The target is a DUF7669 domain-containing protein from Bacillales.

Target sequence: MNTVTPKRKETCREEILNTAKSIVKEKQLNEFSIGEVLSYMKKNDTTFSSSTISTHISSRCCINSPNHHAVTYSDFERIRAGVYRLLNI

Starting binder sequence: SEEERWRAEEMWMILELFYDDYKNSFSREARRTLRRLIREFERRLRRGEDPGEDLRELARILERIRRENPRLYADEDFRDVLDNFIDQARELA

All structures and binding effects described here are predicted by computation, not measured in a laboratory.

The Arg7Phe+Ile14Val change is predicted to hurt binding. Both positions lie in the binder's helix 1. Arg7 rests against the target's loop residue Pro66, whereas phenylalanine finds no lasting partner. The smaller Val14 still meets target Ser54. Either change could be responsible, and the starting design remains the incumbent, the best design so far.

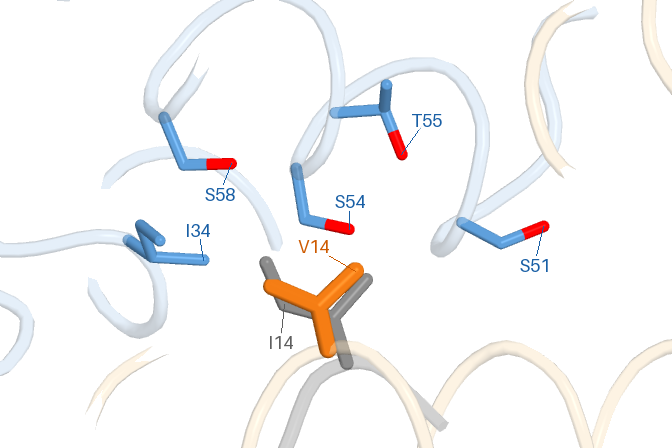
Ile14Val near target Ser54, with the old side chain in gray, the new one in orange and target residues in blue. These views use one predicted model apiece and draw its polar contacts as dashes; the text goes by what most predictions agree on, which may be fewer bonds.

What Ile14Thr+Asp87Phe does is boost predicted binding. Thr14 keeps the contact with target Ser54 and brings a hydroxyl to this polar spot. In binder helix 5, Asp87 touches only the target's His68, while phenylalanine spreads across Pro66, Asn67 and His68. Either the added polarity or the broader coverage might help. This variant becomes the incumbent.

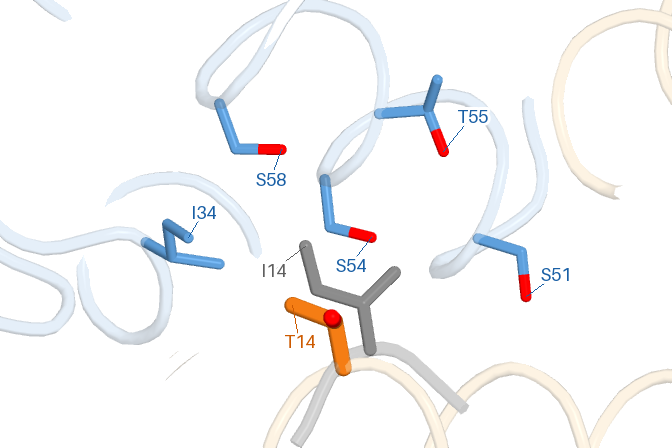
Ile14Thr beside target Ser51, Ser54 and Thr55.

The computed binding call for Glu91Val is no change. Both side chains only graze target Pro66 from helix 5, which probably leaves little to gain or lose. The incumbent keeps Glu91.

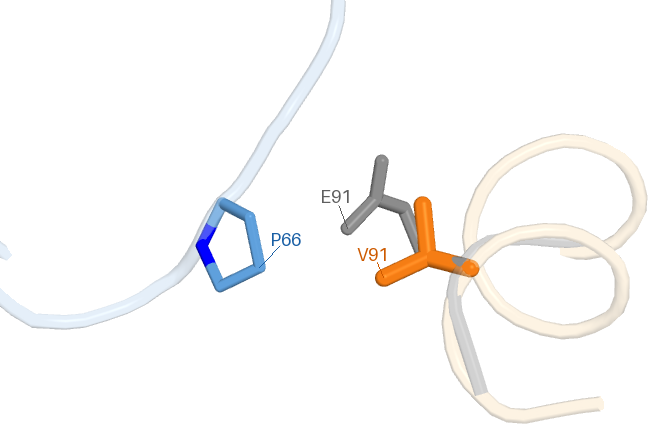
Glu91Val near target Pro66.

Trp6Asp+Asn24Lys is flagged as probably neutral for predicted affinity. Binder Trp6 lies along the target's Arg78, Ile79, Arg80 and Ala81, a stretch that aspartate hardly reaches. Neither residue at binder position 24 makes a lasting target contact. The contacts do not explain why losing the large ring costs so little, and the incumbent stays.

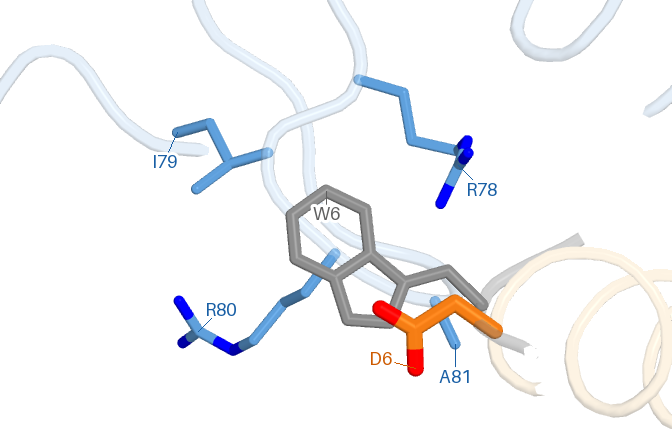
Trp6Asp beside target Arg78, Ile79, Arg80 and Ala81.

As for Glu3Gln+Glu9Val, the binder is expected to bind better. Position 3 skims target Asn64 before and after, and position 9 stays against target Ala81. Valine may suit alanine's methyl group better than a charged side chain does, but the contacts show no clear cause. Both changes enter the incumbent.

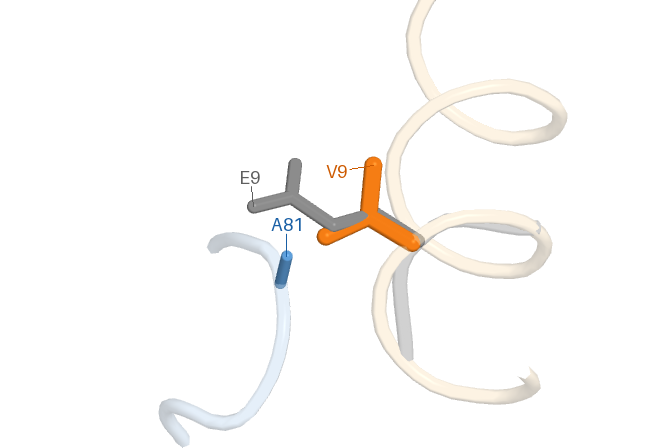
Glu9Val next to target Ala81.

The Glu10Met+Val81Ala change is predicted to hurt binding badly. Binder Glu10 forms a salt bridge with target Arg78 and hydrogen bonds to Tyr84 and the Gly82 backbone. Methionine lies against target Ala81 and Gly82 but makes none of those bonds. Shortening binder Val81 shifts its contact from target Ser51 to Thr55. The lost polar network is the likelier cause, and the incumbent holds.

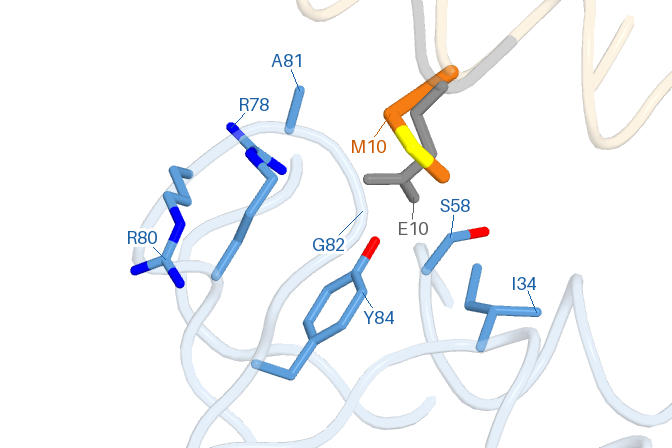
Glu10Met among target Arg78, Ala81, Gly82 and Tyr84.

What Arg7Asn+Asp21Asn does is sharply reduce predicted binding. Binder Asn7 keeps the contact with target Pro66 and replaces a like-charge encounter with Arg78 by a hydrogen bond. Binder Asn21, like the aspartate, bonds to target Ser51 and adds a bond to the Ser50 backbone. These contacts do not account for the loss. One possibility is that a negative charge better suits the backbone amides at the start of this target helix. Neither change is kept.

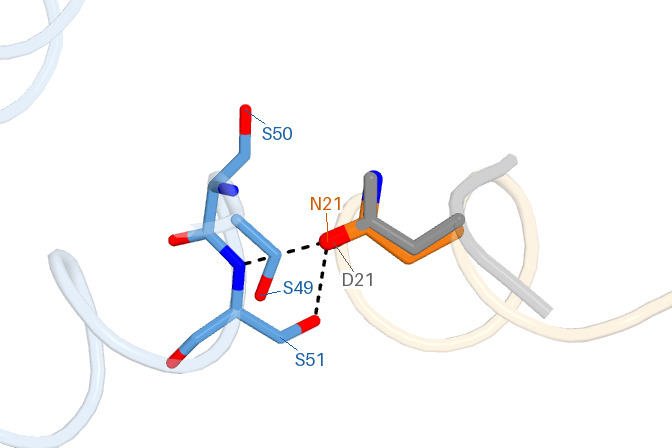
Asp21Asn beside target Ser49, Ser50 and Ser51.

For Trp6Asp alone, the computed binding call is a loss. The binder's tryptophan covers target residues Arg78 through Ala81, while aspartate retains only Arg80. The ring's broad surface seems useful here, although the neutral result alongside Asn24Lys, on an earlier incumbent, suggests that its value depends on context. Trp6 stays.

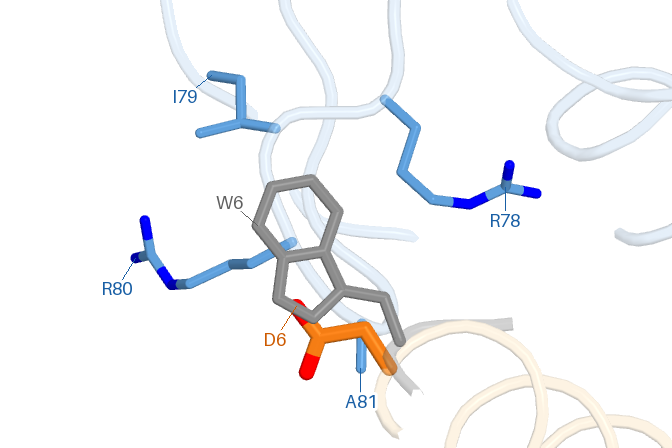
Trp6Asp against the target stretch from Arg78 to Ala81.

Glu10Asp is flagged as a predicted affinity gain. Shorter by a methylene, aspartate gives up glutamate's packing against target Ile34, Gly82 and Tyr84 but preserves the Arg78 salt bridge and the hydrogen bonds to Gly82 and Tyr84. Meanwhile binder Met13 reaches target Ile34, Thr14 bonds to target Ser54, and Leu17 meets target Ser51. The shorter acid appears to let helix 1 settle more closely. Asp10 joins the incumbent.

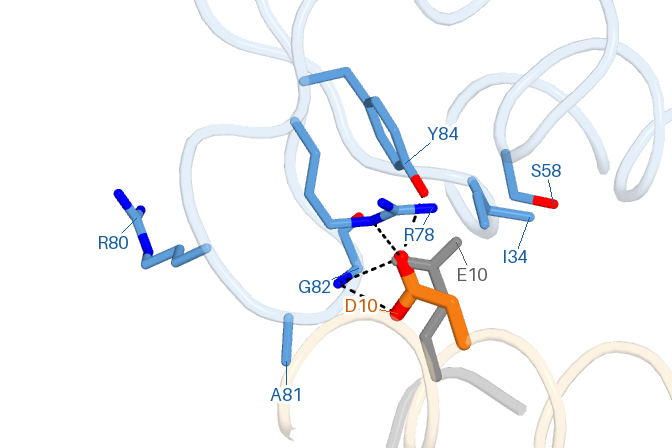
Glu10Asp with target Ile34, Arg78, Gly82 and Tyr84.

With Asp10Glu+Phe87Asp, the binder is expected to bind far worse. Glu10 keeps the polar network, but binder Thr14 loses its bond to target Ser54 and Leu17 leaves Ser51. Asp87 only brushes target His68, where phenylalanine covers Pro66 through His68. Undoing the beneficial shortening at position 10 probably explains part of the drop, and the share due to position 87 is unknown. The incumbent stands.

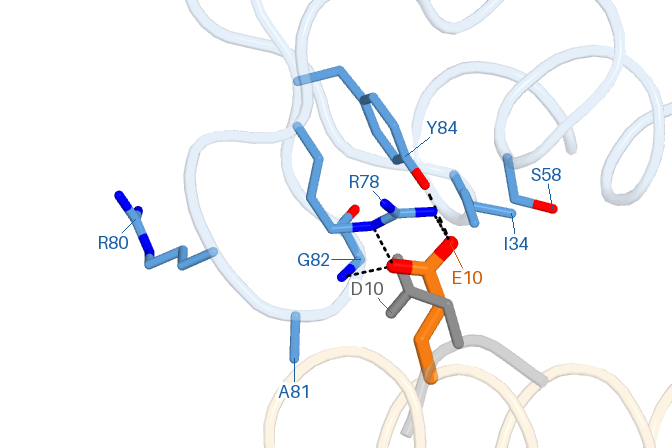
Asp10Glu with target Ile34, Arg78, Gly82 and Tyr84.

The Phe18Leu change is predicted to be neutral for binding. In helix 1, Phe18 leans on target Ser51, which leucine scarcely reaches. That suggests the ring's contact with this small polar residue contributes little. The incumbent keeps Phe18.

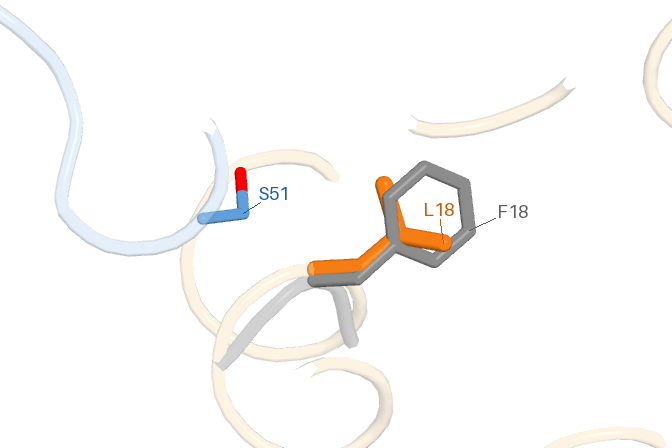
Phe18Leu near target Ser51.

What Arg7Met does is leave predicted binding about as it was. Methionine retains the binder's contact with target Pro66 and drops the one with Arg78. A long, flexible side chain seems sufficient here without a positive charge, but the incumbent keeps Arg7.

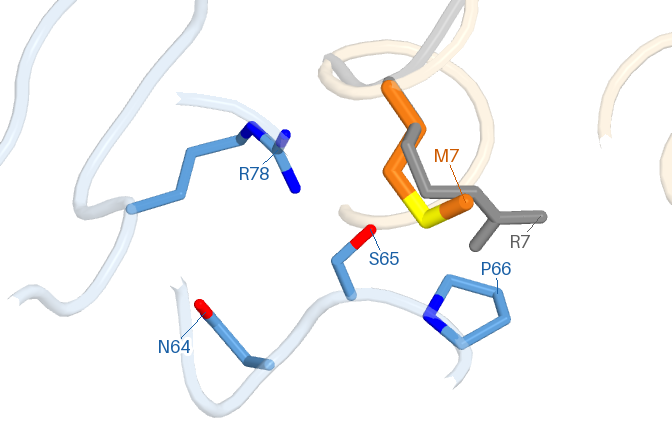
Arg7Met near target Pro66 and Arg78.

The computed binding call for Asp77Asn+Val81Ser is no change. In binder helix 5, Asn77 touches target Thr52 just as aspartate does. Ser81 trades valine's contacts with target Ser51, Thr52 and Thr55 for a hydrogen bond to Thr55, plausibly an even exchange on a surface rich in hydroxyls. Neither change is carried forward.

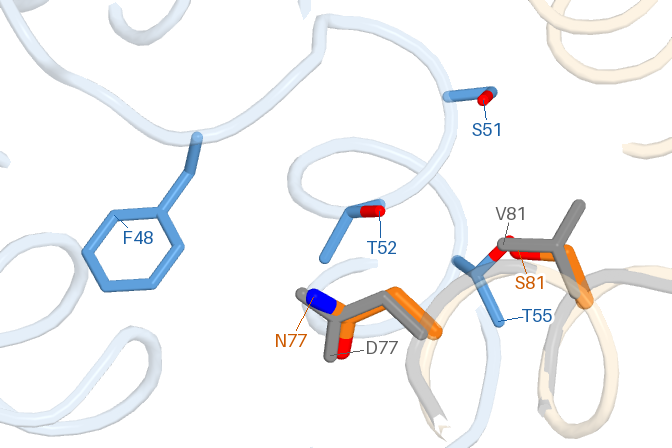
Val81Ser and Asp77Asn facing target Ser51, Thr52 and Thr55.

Asp80Ser is flagged as making little difference to predicted affinity. Binder Asp80 has a salt bridge to target Arg60 and a hydrogen bond to His69. Serine hydrogen bonds to both, so keeping these polar partners may matter more than keeping the charge. Asp80 remains.

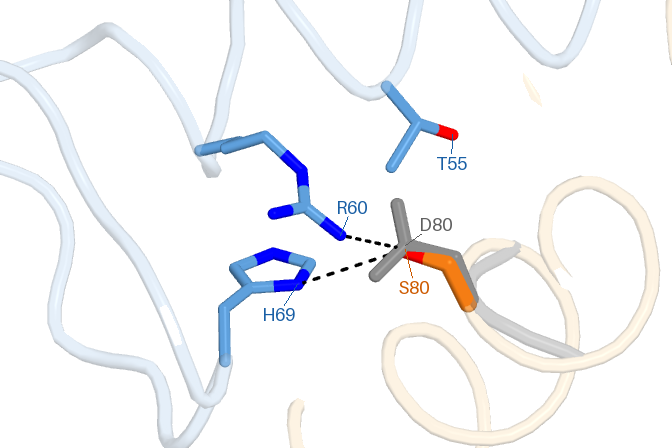
Asp80Ser near target Arg60 and His69.

As for Phe87Gly, the binder is expected to bind about as well as before. Glycine abandons the ring's contacts with target Pro66 and Asn67 and only skims His68. Binder Asn84 picks up a contact with target His68 and a hydrogen bond to His69, perhaps compensating. The ring therefore looks dispensable, and its earlier arrival may have helped by displacing aspartate, or the benefit may have come from Thr14. The incumbent keeps Phe87.

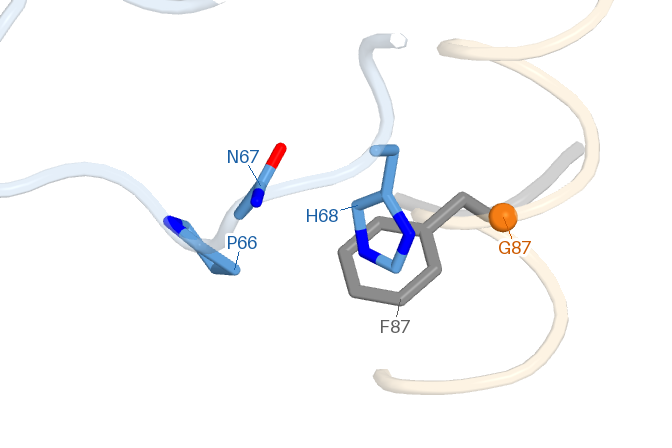
Phe87Gly beside target Pro66, Asn67 and His68.

The Phe18Asn+Asn84Ser change is predicted to hurt binding severely. Binder Asn18 still meets target Ser51. Binder Asn84 hydrogen bonds to target Ser59 and nestles against Thr55 and His69, but the shorter serine is left almost out of reach. That lost reach is a plausible cause, although making position 18 polar could also disturb the binder's own packing. The incumbent is unchanged.

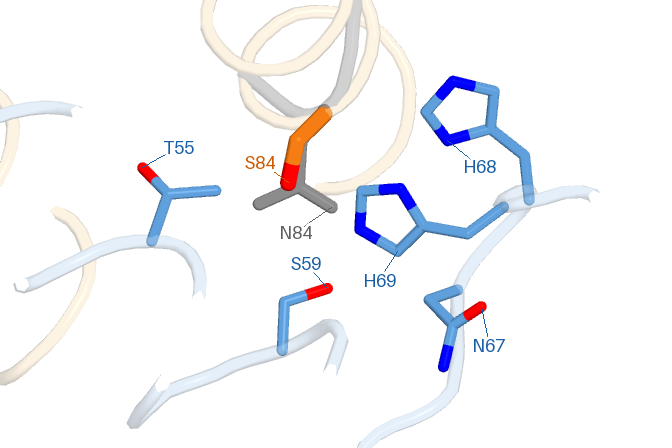
Asn84Ser near target Thr55, Ser59 and His69.

The best design overall carries Glu3Gln+Glu9Val+Glu10Asp+Ile14Thr+Asp87Phe. It is predicted to bind far better than the starting design, and its interface is modelled with confidence.

Final binder sequence: SEQERWRAVDMWMTLELFYDDYKNSFSREARRTLRRLIREFERRLRRGEDPGEDLRELARILERIRRENPRLYADEDFRDVLDNFIFQARELA

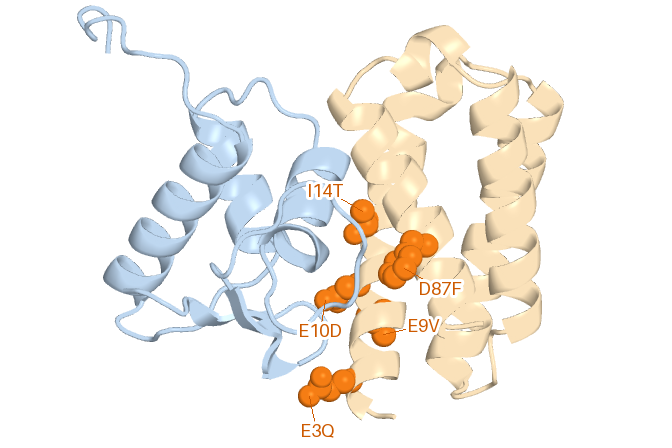
The final complex, with the target in pale blue, the binder in pale orange and the side chains that differ from the start as orange spheres.

Against this target, the predictions favor an interface carried by binder helices 1 and 5. The clearest preference is a short acid at position 10, engaging target Arg78, Gly82 and Tyr84. Helix 1 also appears well served by tryptophan at 6 over target Arg78 through Ala81, threonine at 14 bonding to target Ser54, and aspartate at 21 by target Ser50 and Ser51. Gln3 and Val9 are favored as a pair. On helix 5, asparagine at 84 reaches target Ser59 and His69. The cases for positions 14, 21 and 84 rest on combined changes and are less certain.

The models tolerate methionine at 7, leucine at 18, serine at 80, glycine at 87, valine at 91, and Asn77 together with Ser81. They argue against lengthening the acid at 10 or replacing Trp6 with aspartate alone. More tentatively, they advise against a nonpolar residue at 10, a neutral one at 21, a shorter one at 84 and aspartate at 87.